Side-chain changes in a nanobody designed against a sterol-binding protein

The target was a sterol-binding protein from Gammaproteobacteria, or possibly one domain of it. The site was a largely helical surface with small and hydrophobic side chains alongside several charged ones.

Target sequence: MTTQELIDALIPAVDKFGGFPSSVKFKIGDASVIHVHNKEVVAEDKDASCTITMSLDTMKEIMAGETDAMSAVMEGDVEVEGDTSVAVSVQGLF

Starting nanobody, 125 residues: QVQLQESGGGLVQAGGSLRLSCTTSGFTFSLYSGSWFRQAPGEEREFVGAIRAYGGNTYYADSVKGRFTISRDNAKNTFYLQMNSLKTEDTAVYYCAAIPLFARRLSNEDAALYWGQGTQVTVSS

Every structure and binding effect described here was predicted by computation, and none was measured. Numbering runs sequentially along each chain and follows no antibody scheme.

In the starting model, the nanobody's CDR3 loop placed L101 and F102 against a hydrophobic patch around target A9 and M63, while the backbone of its D110 and A112 hydrogen-bonded to target K16. CDR2 covered the helix end near target A64, and CDR1 lay along target D8, A9 and P12. Each variant was made from the baseline, meaning the best design up to that point.

1. Predicted engagement of the target by the Y54F/L101I variant persisted about unchanged. Without its hydroxyl, the CDR2 ring at 54 still lay against target K60, M63 and A64 but lost M1. In CDR3, I101 kept target M63 and lost A9, while binder F102 gained target L6 and binder L113 gained target P12. These conservative changes apparently just redistributed the packing, and neither was kept.

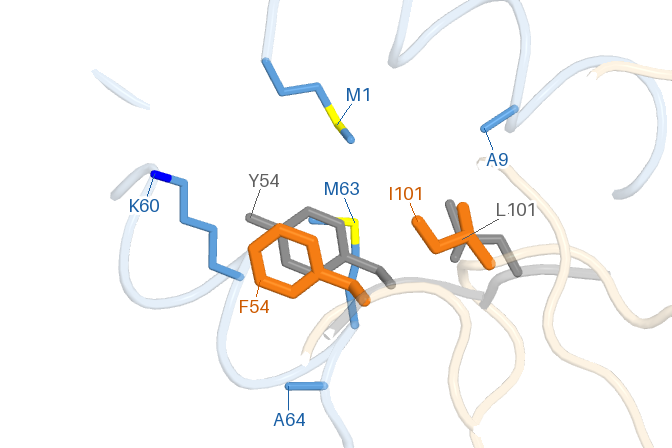
Y54F/L101I with target M1, A9, K60, M63 and A64, showing old side chains in gray, new ones in orange and target residues in blue. In every panel, a dashed line is a polar contact in that particular model; the text follows the consensus of the predictions, so the two can differ.

2. With Y59Q/R104K/L113F, the modelled complex seemed more loosely bound. Binder Y59 had grazed target A64 and G65, R104 had rested against target D68, and L113 against target K16. The variant could not be placed reliably on the target, so there were no new contacts to show which change was responsible. The baseline stood.

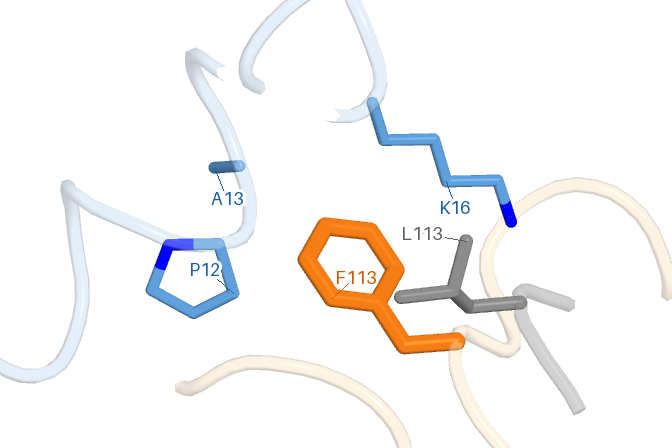
L113F with target P12, A13 and K16.

3. Predicted binding after R52S was weaker. The CDR2 arginine had lain across target A64 and G65, where a helix gives way to a loop. No dependable structure emerged for the variant, but serine was probably too short to cover that surface or reach its backbone carbonyls. R52 stayed.

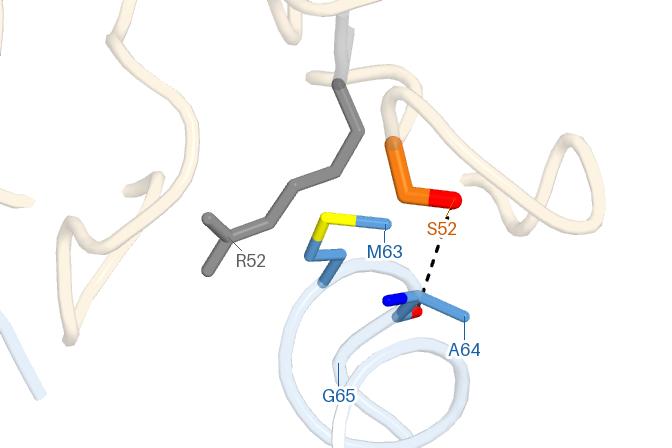
R52S with target M63, A64 and G65.

4. Set against Y32T/R52E, the baseline was predicted to be the better binder, and it was retained. Threonine removed the CDR1 ring that had met target P12, and glutamate reversed the charge beside target A64 and G65. An acid generally suits the carbonyl-rich end of a helix poorly, although the paired changes and an uncertain pose left that explanation untested.

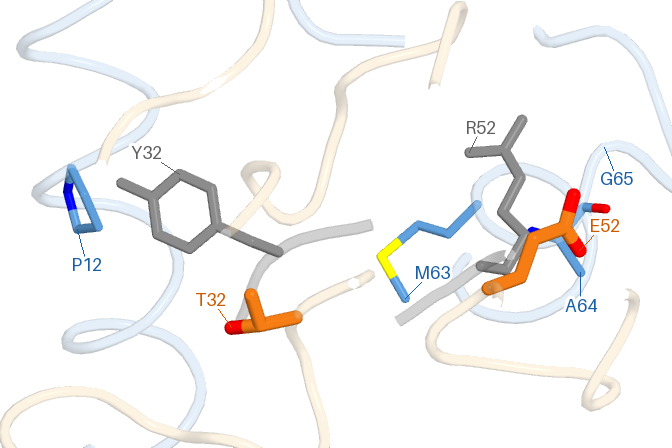
R52E and Y32T with target P12, M63, A64 and G65.

5. Computed engagement by the Y32I/Y54L/L113E variant waned. It gave up the aromatic rings that had touched target P12 (from position 32) and target M1, K60, M63 and A64 (from 54). Glutamate at 113 might in principle have paired with target K16, but the model found no clear arrangement to support that. The changes were dropped.

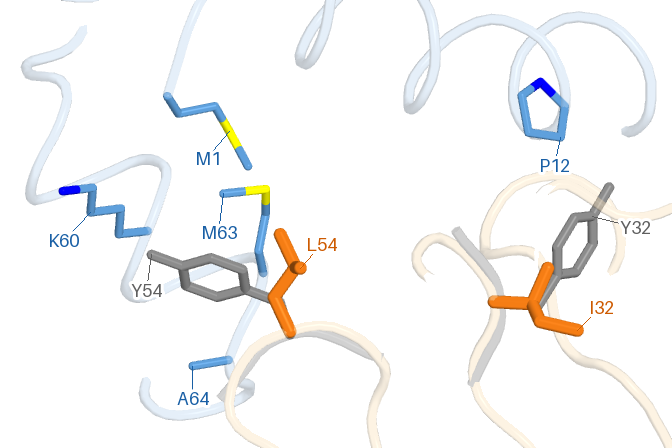
Y54L and Y32I, laid onto the earlier design's pose, with target M1, P12, K60, M63 and A64.

6. With R52I/R104N, the predicted complex appeared looser, and the baseline held. Shorter, neutral side chains replaced the arginines that had reached target A64 and G65 (from 52) and target D68 (from 104), and the new contacts were unresolved. Given the result for R52S, losing R52 could have been enough, so little could be concluded about position 104.

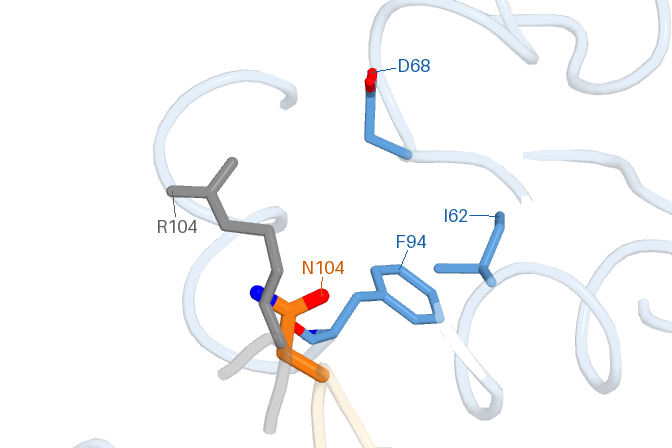
R104N with target I62, D68 and F94.

7. Binding after N57Q/Y59G/D110N was computed to be weaker. Binder N57 had hydrogen-bonded to the backbone of target A64, a geometry that a longer amide might miss. Glycine removed the neighbouring Y59 ring, and D110N removed a negative charge near target K16. Any of these could have mattered, and the variant, which had no trustworthy pose, was set aside.

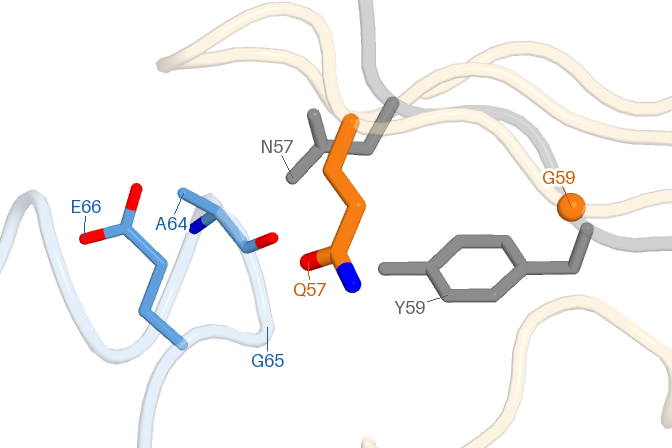
N57Q and Y59G with target A64, G65 and E66.

8. Compared with R52I/L101W/R104K, the baseline remained the better predicted binder. Besides replacing the arginines at 52 and 104, this variant put a bulky indole where leucine had fitted against target A9 and M63. Crowding was plausible, but the model gave no firm placement, and the loss of R52 again confounded the reading.

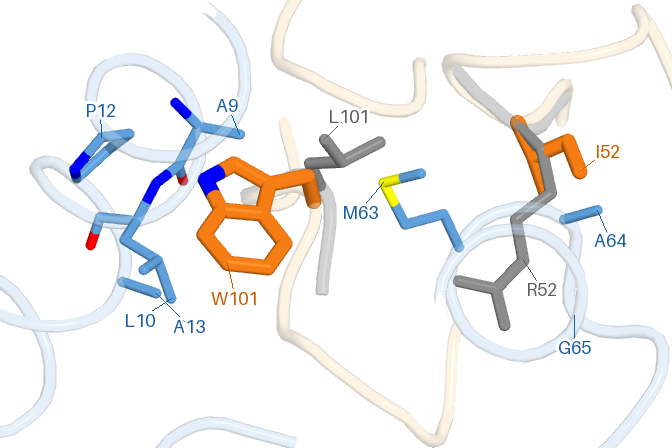
L101W and R52I, laid onto the earlier design's pose, with target A9, L10, P12, A13, M63, A64 and G65.

9. Modelled engagement by the D110E variant declined, so aspartate stayed. Binder D110 had bonded to target K16 through its backbone, and glutamate preserved both that backbone and the charge, so the contacts did not explain the result. The shorter side chain may have helped shape CDR3, though the variant yielded no reliable complex to inspect.

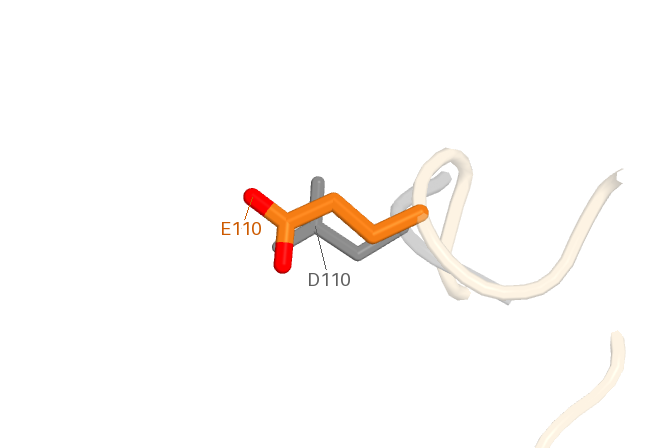
D110E, with no target residue close enough to be drawn.

10. With L31D/D110E/A112N, the computed complex seemed less tightly bound, and the baseline was kept. D110E had already been unfavorable alone. In addition, L31D put an acid where the CDR1 leucine had touched target D8 and A9, inviting repulsion, and A112N enlarged a residue whose backbone bonded to target K16. The pose was uncertain, and their separate costs were unknown.

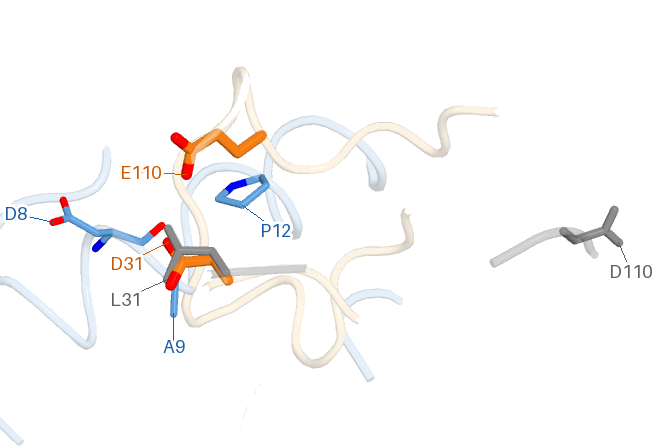
L31D and D110E, laid onto the earlier design's pose, with target D8, A9 and P12.

11. Predicted binding after L101I/A111L was stronger, and this variant became the baseline. I101 kept target M63 and exchanged A9 for M1. Where A111 had brushed target K16, the larger leucine reached lightly toward target G92, L93 and F94. Elsewhere, binder F102 gained target L93, L113 gained target P12, L31 moved from target D8 and A9 to E5, and Y54 lost target M1. Better coverage of the target's hydrophobic C-terminus may have helped. L101I had brought no gain alongside Y54F, which hinted at a role for L111, but neither change was tested alone.

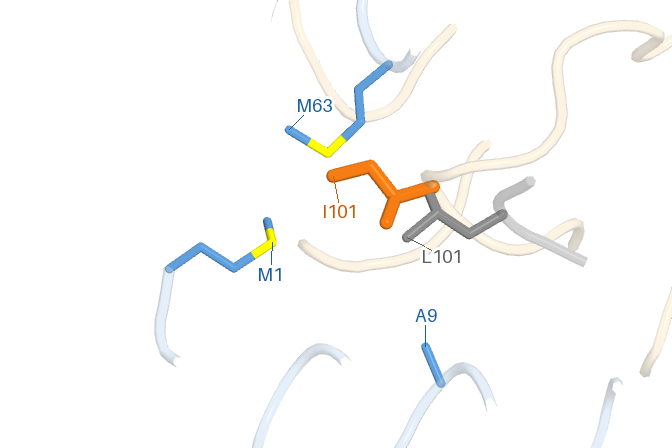
L101I with target M1, A9 and M63.

12. Against L31N/F102A, the new baseline was by far the better predicted binder. The F102 ring had sat among target A9, L10, A13, L93 and F94, a hydrophobic hollow that alanine's methyl group could hardly fill. That was the likeliest cause, although L31N also made the residue facing target E5 polar, and the variant's position on the target was unresolved.

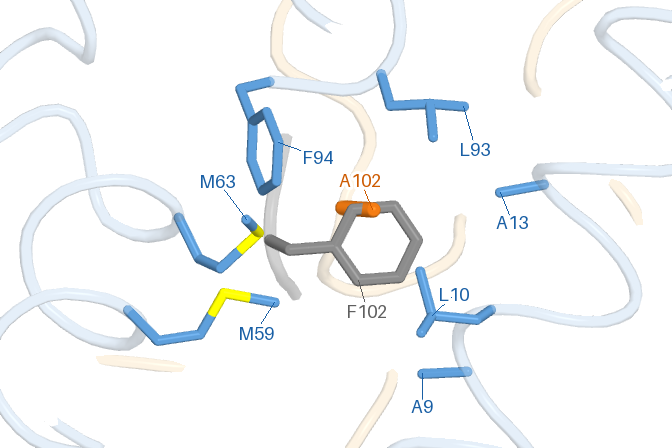
F102A with target A9, L10, A13, M59, M63, L93 and F94.

13. Predicted engagement by the Y54N/L113V variant stayed about level, leaving the baseline in place. N54 only skimmed target K60, M63 and A64, which tyrosine had covered, and V113 kept target P12 and A13 but lost K16. Binder R52 lost target G65, and N57 lost its bond to target A64. In apparent compensation, binder R105 hydrogen-bonded to the backbone of target F94, and binder Y114 met target P12. A ring at 54 was therefore dispensable in this setting.

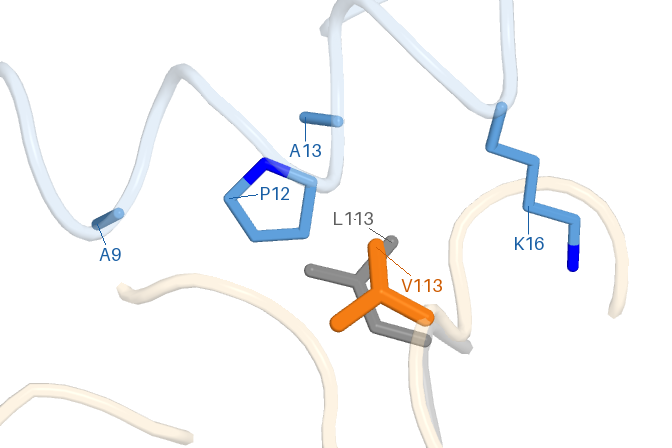
L113V with target A9, P12, A13 and K16.

14. With I101E/R104K, the modelled complex seemed far more loosely bound, and neither change was kept. Isoleucine had lain against target M1 and M63, and a carboxylate between methionines would be expected to shed water without finding a charged partner. Lysine preserved the positive charge near target D68, making I101E the stronger suspect. However, R104K was never isolated, and no credible pose was found.

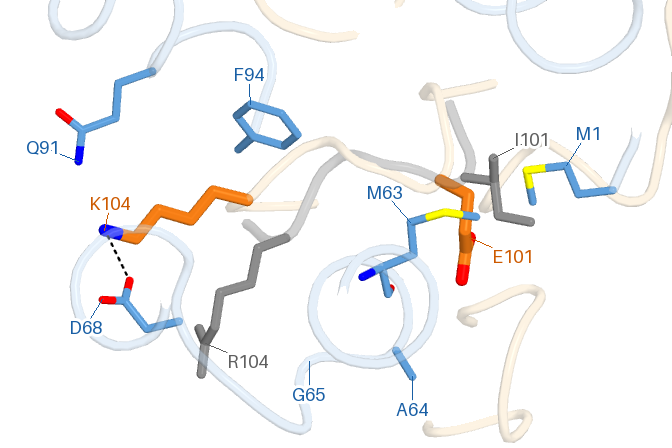
R104K and I101E with target M1, M63, A64, G65, D68, Q91 and F94.

15. Binding after R104A was predicted to be far stronger, and the change entered the baseline. Arginine had pressed against target D68, whereas alanine only grazed target D68 and F94. Although arginine beside aspartate looked attractive, the model had shown packing without a hydrogen bond. The long side chain may have cost more to immobilize and desolvate than it returned, or hindered the seating of CDR3. The contacts alone did not explain so large a gain.

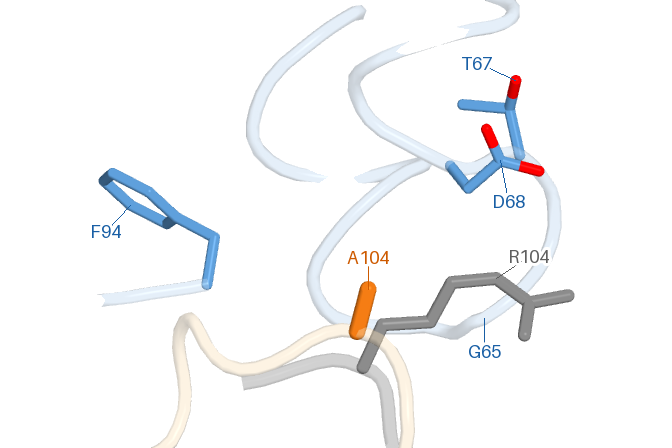
R104A with target G65, T67, D68 and F94.

16. Had Y54W gone ahead, it would have displaced a better predicted binder, so tyrosine stayed. Tryptophan touched the same target residues, K60, M63 and A64. Contacts even appeared in CDR3: A103 met target F94, A104 formed a backbone-to-backbone hydrogen bond with it, and R105 bonded to the backbone of target Q91. These additions did not account for the decline, a reminder that extra contacts need not improve a design.

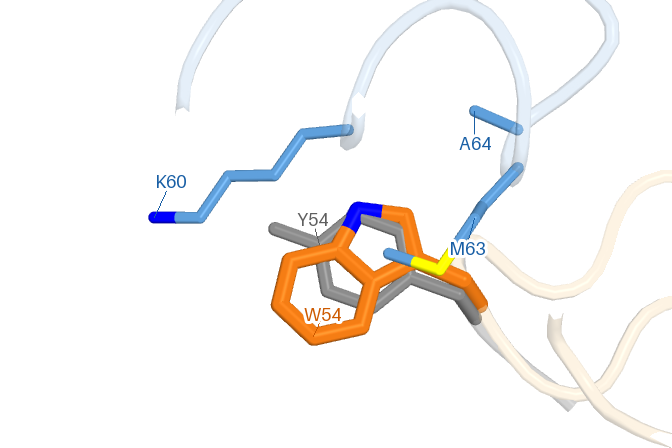
Y54W with target K60, M63 and A64.

17. Computed engagement by the L31D/Y32H/N57S variant fell sharply, and it was discarded. Aspartate replaced a leucine that now faced target E5, again potentially bringing like charges together. Histidine altered a light contact with target A9 and P12, and serine may have been too short to keep the N57 bond to target A64. With no settled structure, the loss could not be apportioned.

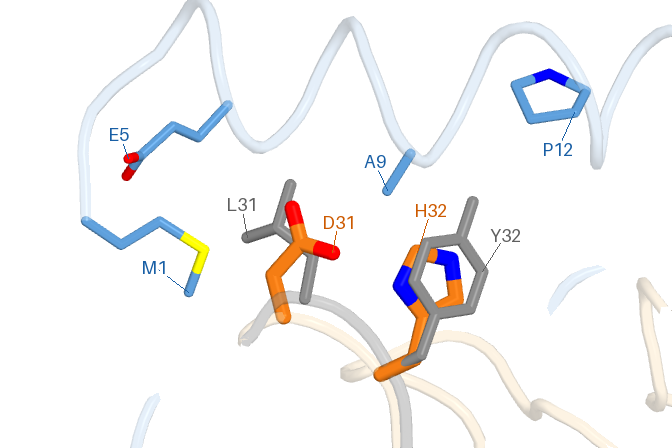
L31D and Y32H, laid onto the earlier design's pose, with target M1, E5, A9 and P12.

18. With N57H/I101L/F102W, the predicted complex appeared much looser, and the baseline stood. Tryptophan may have been too large for the hollow formed by target A9, L10, A13, L93 and F94. Leucine at 101 had been accommodated in the starting design, but here it replaced the isoleucine against target M1 and M63, while histidine removed the amide bonded to target A64. The variant could not be positioned reliably, so overfilling remained an inference.

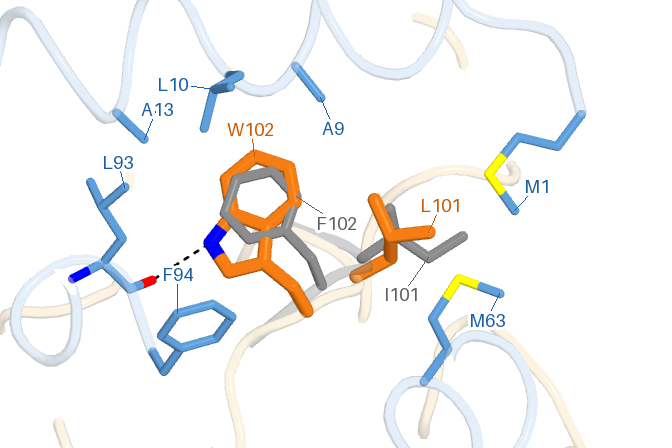
F102W and I101L with target M1, A9, L10, A13, M63, L93 and F94.

19. Predicted binding after G56D/A104S/L113V was stronger, and all three changes were kept. Position 56 in CDR2 made no lasting target contact as either glycine or aspartate. S104 formed a backbone-to-backbone hydrogen bond with target F94, which alanine had only brushed, so any effect of the hydroxyl was probably indirect. V113 held target P12 and A13 while releasing K16, and binder F102 gained target M59. CDR3 may have seated more closely, but no single change could be credited.

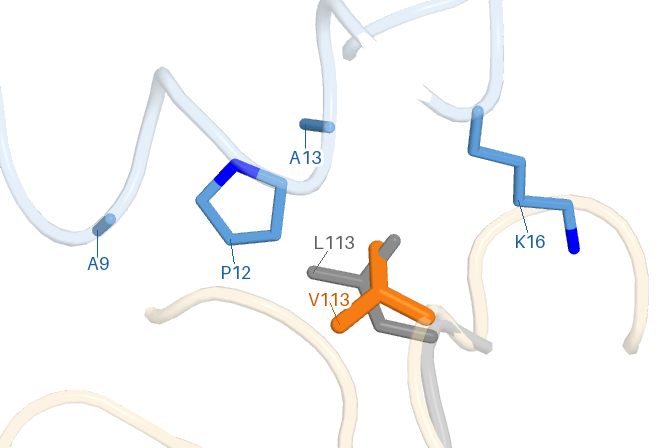
L113V with target A9, P12, A13 and K16.

The best design overall was variant 19, which carried G56D/L101I/R104S/A111L/L113V relative to the start. It was predicted to bind far better than the starting nanobody, and its interface was modelled with confidence.

Final sequence: QVQLQESGGGLVQAGGSLRLSCTTSGFTFSLYSGSWFRQAPGEEREFVGAIRAYGDNTYYADSVKGRFTISRDNAKNTFYLQMNSLKTEDTAVYYCAAIPIFASRLSNEDLAVYWGQGTQVTVSS

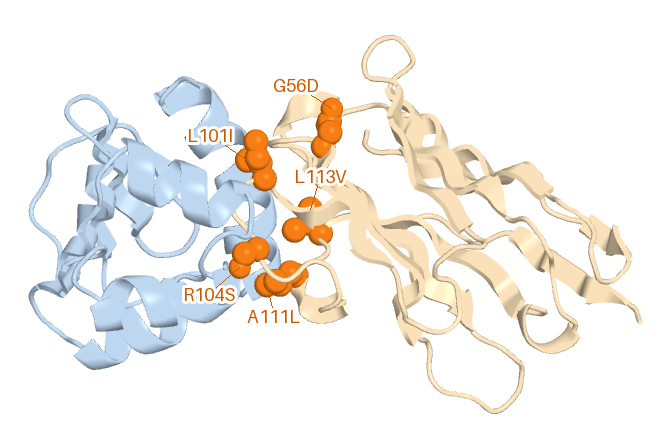
The whole final complex, with the target in pale blue, the binder in pale orange and the side chains that differ from the start as orange spheres.

The predictions favored a binder built around a hydrophobic CDR3. Phenylalanine at 102 filled the hollow lined by target A9, L10, A13, M59, L93 and F94. Medium-sized aliphatic side chains surrounded it: I101 against target M1 and M63, L111 against target L93 and F94, and V113 against target P12 and A13. Position 104 did best with a small residue, alanine or serine, near target F94, and trimming its arginine was the clearest isolated gain. Aspartate was preferred to glutamate at 110, whose backbone, like that of A112, bonded to target K16.

Outside CDR3, the predictions favored arginine at 52, which in the final model covered target A64 and G65 and hydrogen-bonded to the A64 backbone. Tyrosine suited position 54, against target K60, M63 and A64, although variants carrying phenylalanine or asparagine there held level. Single changes argued against R52S, Y54W and D110E. With less certainty, because the changes came in combination, the predictions also argued against shrinking or enlarging F102 and against placing acids at binder positions 31, 52, 101 or 113.